User: The target is a putative quinol monooxygenase from Actinoplanes, possibly just one domain of it. The binder is an 88-residue minibinder.

Target sequence: MTSTTDATGQILLILTYTLGEQDRETFERIAGAHAAAADTYPGCIRFDLGRDVLHPGRYQLVEQWQNTADLEAHGESEAFHRTMAALKQCPTLQVKRDRYEIA

Starting binder: SKIARLAKRLADRASAYLLWYGPDEAEAKAKREIDKLGEEILKEGEGVTKEELKEIKRRAKKLLEKEMERLIGPEELEKAKKRKKKRR

Modelled complex:
């Protein structure tokens, strides 16, 4: 176990998605499938999608990536682009992203 | 029209970056993607002139800007405006 506790240099993303009522089921299906496949994304350490129990239609996605290169390679992947294209089925979707580098 | 269809195609492909990058980074990356896809159209011989390509790119970038405003919402758009104003 030479590096399992050392997260220095890793990238943490917190994305907040907000959906109108008509798009919530569709969003959960598409985004949930993307998150469920996360162990196939090279360099992905965490990819957790959660529903905000206090704010219907608000979701948090927590991503953690080994480094910037793996994060950017995911953004070029077929899986990423297929998911983003499918999310166009949700016209009420709004997104906010916060990015952090773990010191 | 051909120009409108190609512009929408480029904008749709580039808009994926808007869902995953921050507002400033996403816009720059998406616009570079539009330029890249535009050059691929020219190479593939879809019957597009250089003048038509300029218009296709212009329309695609405008569509992308509208999509960005829709996706990031008013709060995040205001934060991006403040950051750009501060840099000036």
């Amino acid at each position: 176990m030479t590096s399992t506790t050392d997260a220095t240099g890793q990238i943490l993303l917190i994305l907040t998605y907000t959906l109108g009522e008509q798009d919530r089921e569709t969003f959960e299906r598409i985004a949930g499938a993307h998150a469920a496949a996360a162990d196939t994304y090279p360099g992905c350490i965490r990819f957790d999608l959660g529903r905000d129990v206090l704010h219907p239609g608000r979701y948090q996605l927590v991503e953690q990536w080994q480094n910037t290169a793996d994060l950017e390679a995911h953004g070029e992947s077929e899986a990423f682009h297929r998911t983003m294209a499918a999310l166009k089925q949700c016209p009420t979707l709004q997104v906010k992203r916060d990015r952090y580098e773990i010191a | 029209s051909k120009i409108a269809r190609l512009a929408k195609r480029l904008a749709d492909r580039a808009s994926a970056y808007l869902l995953w990058y921050g507002p400033d980074e996403a816009e720059a990356k998406a616009k570079r993607e539009i330029d890249k896809l535009g050059e691929e159209i020219l190479k593939e011989g879809e019957g597009v002139t250089k003048e038509e390509l300029k218009e296709i790119k212009r329309r695609a970038k405008k569509l992308l800007e509208k999509e960005m405003e829709r996706l990031i919402g008013p709060e995040e758009l205001e934060k991006a405006k403040k950051r750009k104003k501060k840099r000036r």

Where do they meet?

Expert: The site spans a helical stretch of the target, from L71 to K88, and neighbouring strands carrying L13, E63 and Q94 to R99. All structures and binding effects here are computed, not measured.

User: Each candidate mutates the template, the best binder so far. Binder A16, in helix 1, rests against target M84. How does A16E change binding?

Expert: It greatly boosts predicted binding and becomes the template. The glutamate hydrogen-bonds to target H81 and lies against H81, M84 and A85. It probably supplies reach and a polar tip that alanine lacks.

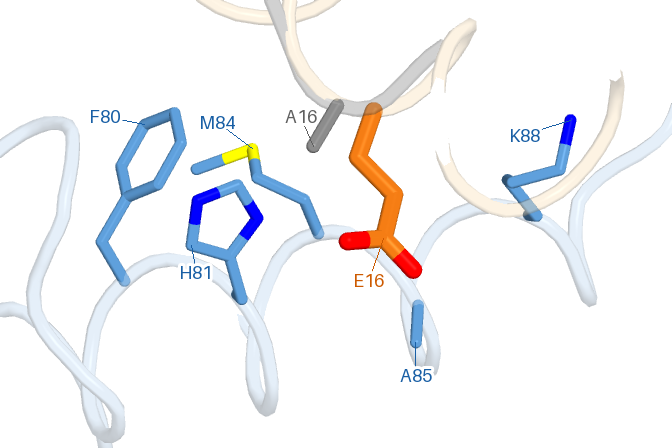
A16E near target H81, M84 and A85, with the old side chain gray, the new one orange and target residues blue. Dashes in these pictures mark polar contacts in a single prediction; some don't hold up in repeat predictions, and the text doesn't count them.

User: Binder R13 hydrogen-bonds to target H81, S15 to target K88, and R70 to the target backbone at P91. Do R13L, S15Y and R70V together improve affinity?

Expert: No, predicted affinity drops sharply, and no reliable binding arrangement emerges. Losing those hydrogen bonds may be responsible, but no single mutation can be blamed.

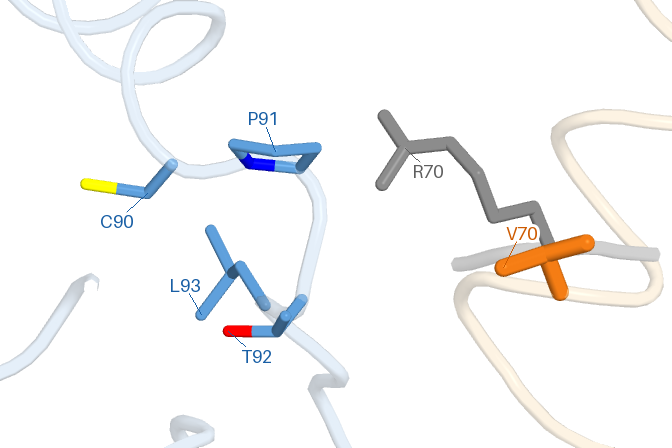
R70V beside target C90, P91 and L93.

User: Binder loop residues G22 and G73 graze target R97 and Q94 respectively, while K86 has no lasting contact. Describe the change from G22Q, G73N and K86A.

Expert: Predicted affinity rises, and this becomes the template. Q22 hydrogen-bonds to the backbone of target R97. N73 pairs backbones with target V95 and leans on target K96, while A86 stays uninvolved. Better attachment to that strand plausibly helps, though the mutations' shares are unknown.

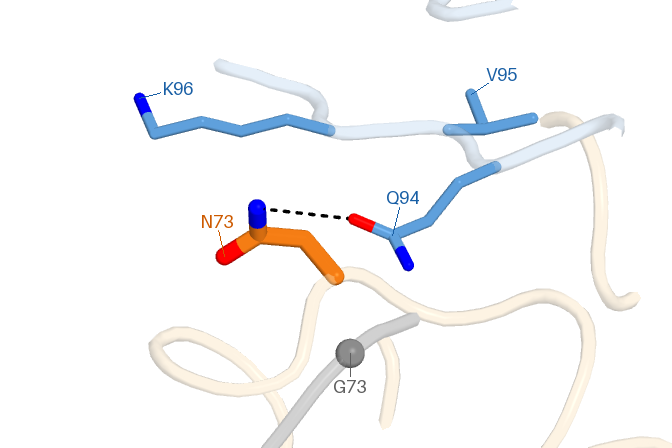
G73N beside target Q94, V95 and K96.

User: Binder E16 holds target H81, Y17 hydrogen-bonds to target E76, and Y21 sits against target G75. What do E16I, Y17T and Y21S do?

Expert: They severely erode predicted binding, leaving no trustworthy pose. Removing the carboxylate and both rings probably strips too much from the contact with the target's helices.

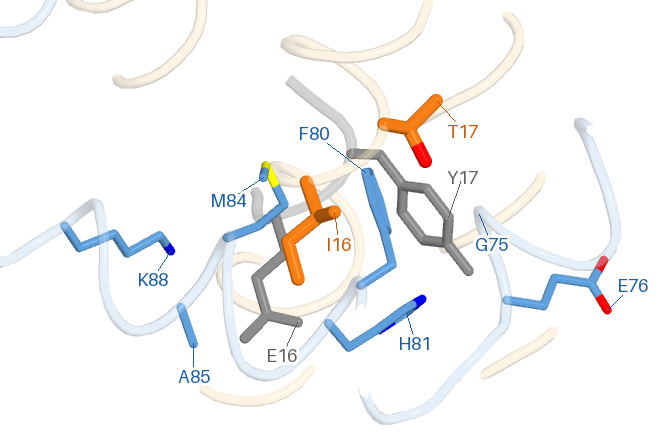
E16I and Y17T near target E76, F80, H81 and M84.

User: Binder K66, in helix 3, has no stable target contact. Does K66E improve affinity?

Expert: No, predicted affinity is about steady, so the template stays. The glutamate also makes no lasting contact, which likely explains why the charge reversal matters little.

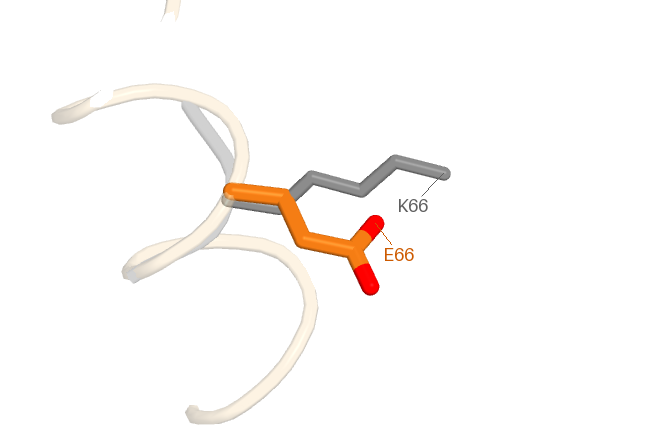
K66E, with no target residue close enough to draw.

User: Binder S15 hydrogen-bonds to target K88, and Q22 to the backbone of target R97. Binder L71 touches target L93 and pairs backbones with target V95. What follows from S15V, Q22L and L71M?

Expert: Predicted affinity falls steeply, without a dependable pose. Valine and leucine cannot make those side-chain hydrogen bonds, and methionine may fit differently, but their effects are inseparable.

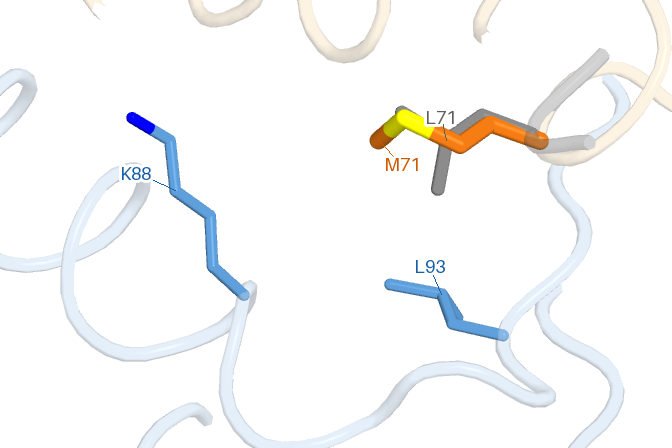
L71M near target K88 and L93.

User: Binder E16 bonds to target H81, L18 makes a backbone hydrogen bond to target R97, and binder L71 meets target L93. How do E16Q, L18S and L71Y change binding?

Expert: They erode predicted binding badly. Q16 still touches target M84 and A85 but loses H81. S18 keeps the backbone bond, and Y71 adds contact with target K88. The lost histidine bond is one possible cause.

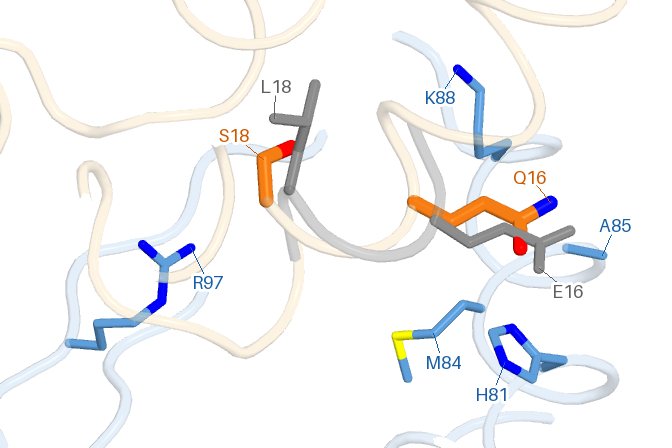
E16Q and L18S near target H81, M84, A85 and R97.

User: Besides binder E16 at target H81, N73 lies along target V95 and K96, and P74 against target Q94. Do E16Q, N73E and P74E improve affinity?

Expert: No, predicted affinity drops a long way, and the binder's placement becomes uncertain. E16Q is again in company, so losing the rigid proline or the asparagine could matter as much.

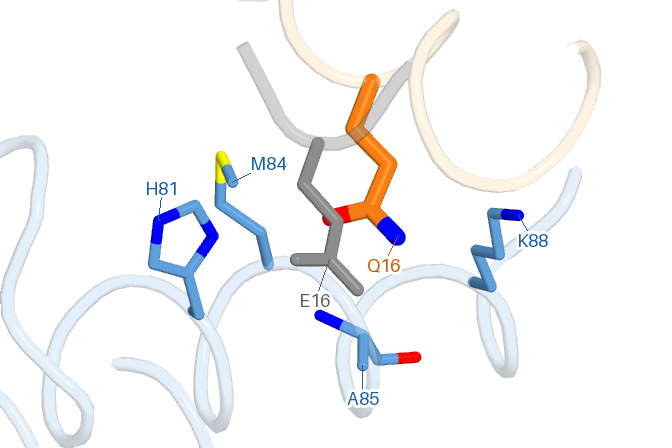
E16Q near target H81, M84, A85 and K88.

User: Binder D24 and A28 in helix 2, and K79 in helix 4, have no persistent target contacts. Describe the effect of D24E, A28E and K79E.

Expert: Predicted affinity rises, giving a new template. None of the glutamates holds the target, so their contacts don't explain the gain. Elsewhere, binder S15 settles against target K88, while Y21 gains contact with target F80 and a hydrogen bond to the target's G75 backbone.

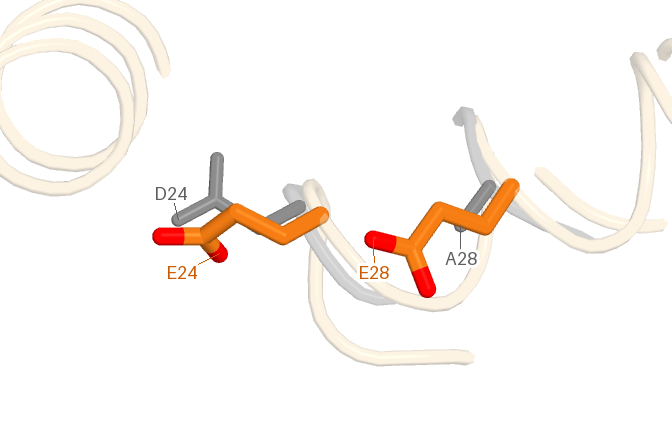
D24E and A28E, with no target residue close enough to draw.

User: Binder E25 is near the like-charged target E72, binder L71 contacts target L93, and I72 brushes target R97. What do E25K, L71V and I72R do?

Expert: They strongly erode predicted binding. K25 forms a salt bridge with target E72, but V71 loses target L93, and R72 puts positive charge beside target R97. Those costs may outweigh the bridge.

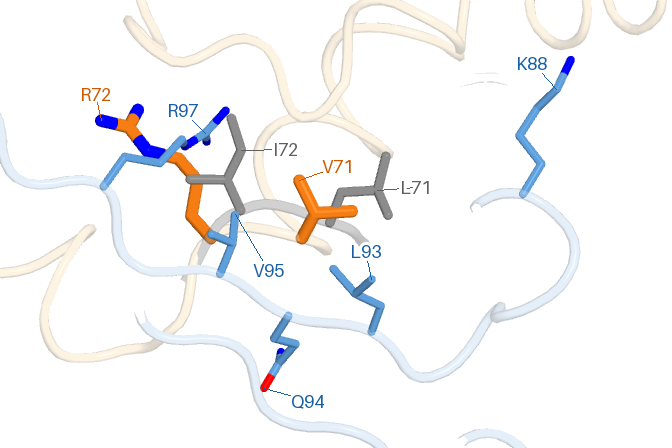
L71V and I72R near target L93, V95 and R97.

User: Binder E16 spans target H81 to K88, L19 nestles against target M84, K88 and L93, and I72 skims the target strand. Do E16D, L19F and I72L improve affinity?

Expert: No, predicted affinity drops heavily. D16 keeps the bond to target H81 and forms a salt bridge with target K88, F19 adds target L87, and L72 remains peripheral. However, binder R70 loses its bonds to the target backbone at K88 and C90, so the altered shapes may disturb neighbouring contacts.

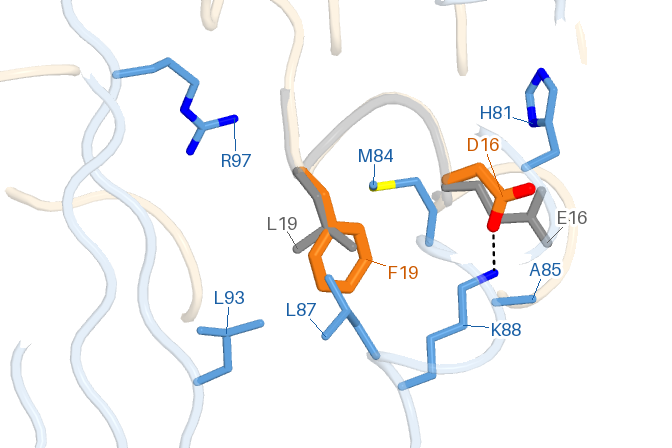
L19F and E16D near target H81, M84, L87 and K88.

User: What change comes from L19E alone, replacing that binder leucine against target M84, K88 and L93?

Expert: Predicted affinity falls sharply, with no credible pose. Burying a charge beside methionine and leucine is probably costly.

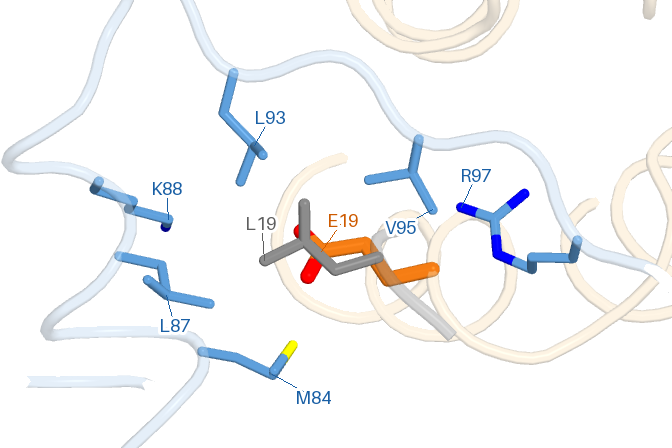
L19E near target M84, L87, K88 and L93.

User: Binder Y21 contacts target G75 and F80, Q22 now only grazes target R97 to R99, and N73 adjoins target V95 and K96. How do Y21E, Q22D and N73E change binding?

Expert: They greatly erode predicted binding, and no clear arrangement remains. Swapping the ring for an acid near target E72 and E76 is one plausible cause.

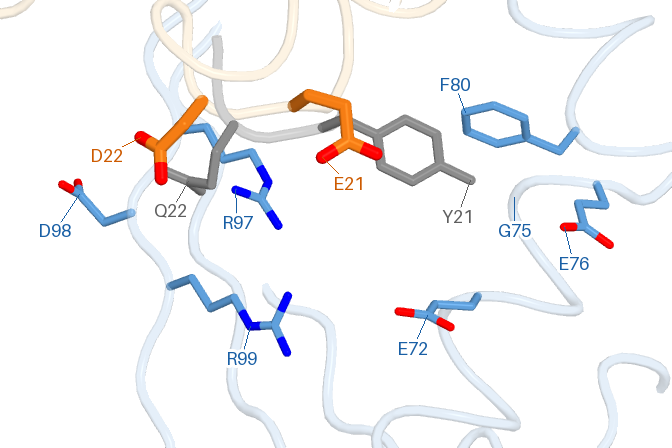
Y21E and Q22D near target G75, F80 and R97.

User: Binder W20 sits among target L13, L15, L71, H74, G75 and F80 and hydrogen-bonds to target E63. Binder Q22 and I72 lightly touch target R97. Do W20K, Q22S and I72F improve affinity?

Expert: No, predicted affinity drops steeply, and the pose is unresolved. Lysine probably cannot fill the largely hydrophobic pocket as tryptophan does, though the other mutations may contribute.

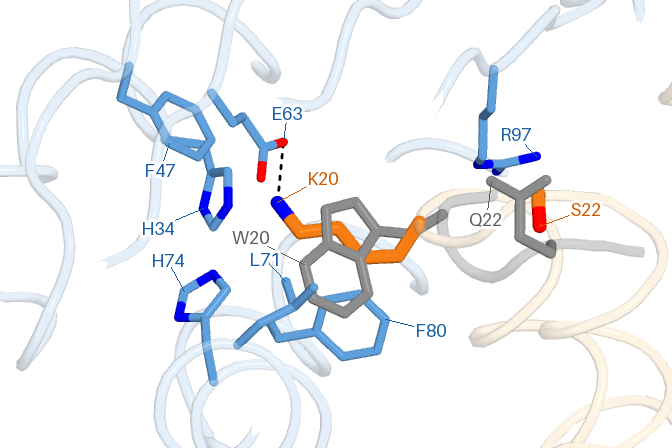
W20K and Q22S near target E63, H74, F80 and R97.

User: Binder L19 meets target M84 and L93, R70 hydrogen-bonds to the target backbone at K88, C90 and P91, and P74 touches target Q94. Describe the effect of L19W, R70I and P74T.

Expert: Predicted affinity falls far, with no convincing pose. Tryptophan may crowd the site, and isoleucine cannot replace arginine's hydrogen bonds.

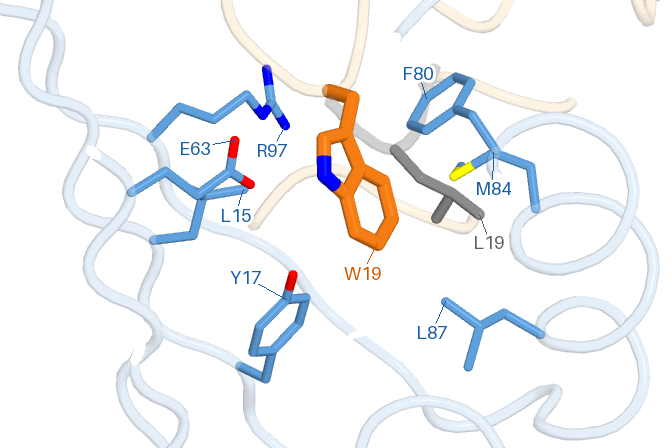
L19W near target F80, M84 and L87.

User: Binder L71 rests on target L93 and pairs backbones with target V95. What does L71E do?

Expert: It erodes predicted binding severely. The glutamate keeps the backbone bond and gains a salt bridge with target K88, but loses target L93. Binder S15 and E16 also stop packing against that lysine. Hydrophobic fit seems worth more here than a charge pair.

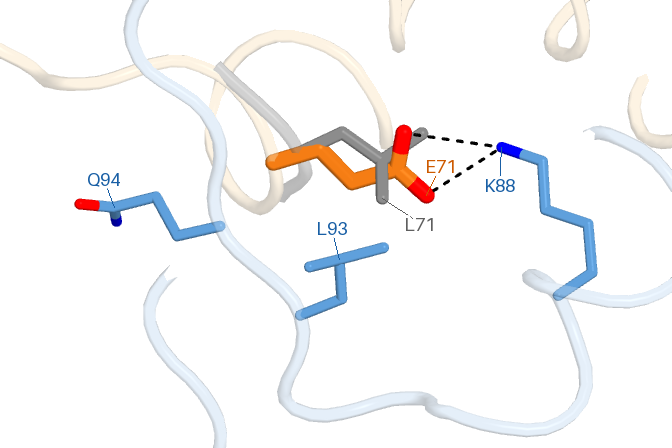
L71E near target K88, L93 and Q94.

User: Binder E16 hydrogen-bonds to target H81 and touches target M84, A85 and K88. Does E16Y improve affinity?

Expert: No, predicted affinity drops sharply. The tyrosine lands by target E72, G75 and F80 and hydrogen-bonds to target E76. Binder S15 and Y17 lose their bonds to target K88 and E76, suggesting that the bulky ring displaces the binder.

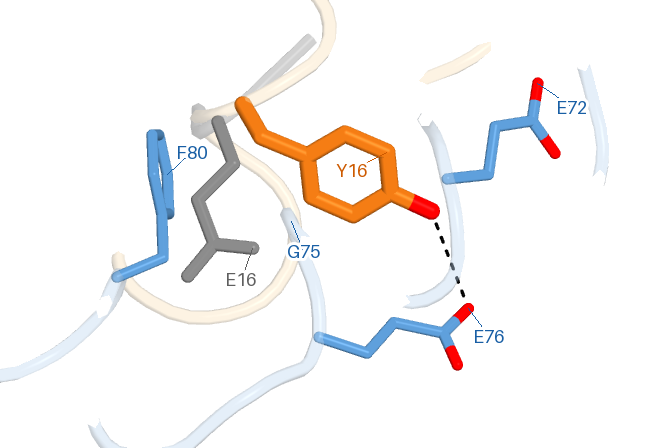
E16Y near target E72, G75, E76 and F80, with the old binder laid onto the new pose.

User: Which design comes out best?

Expert: The template carrying A16E, G22Q, D24E, A28E, G73N, K79E and K86A. Its predicted binding is far better than the starting binder's, and its interface is modelled with confidence.

Final binder: SKIARLAKRLADRASEYLLWYQPEEAEEKAKREIDKLGEEILKEGEGVTKEELKEIKRRAKKLLEKEMERLINPEELEEAKKRKKARR

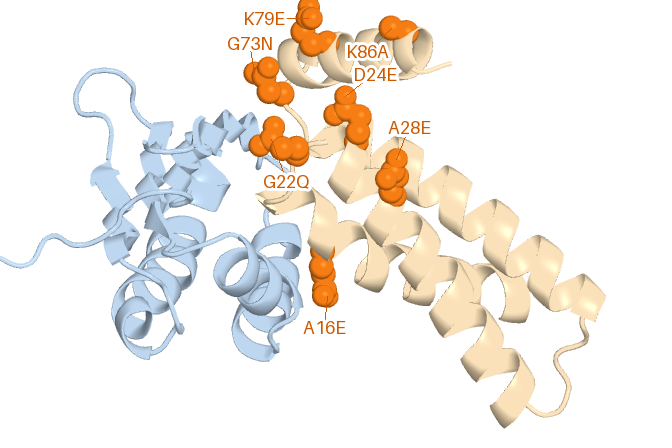
The final complex, with the target pale blue, the binder pale orange and side chains that differ from the start as orange spheres.

User: What does this target want from a binder?

Expert: The predictions favor glutamate at binder position 16, reaching target H81, and leucines at 19 and 71 against the hydrophobic patch around target M84 and L93. Single mutations support these choices most directly.

Modelled contacts and combined mutations also favor binder W20 in the pocket by target E63, tyrosines at 17 and 21 along the target's helices, and a small polar S15 beside target K88. Binder R70 supplies hydrogen bonds to the target's loop backbone, while N73 and P74 follow its strand.

The predictions argue against acids at binder positions 19 and 71, a bulky ring at 16, and giving up snug packing for a salt bridge.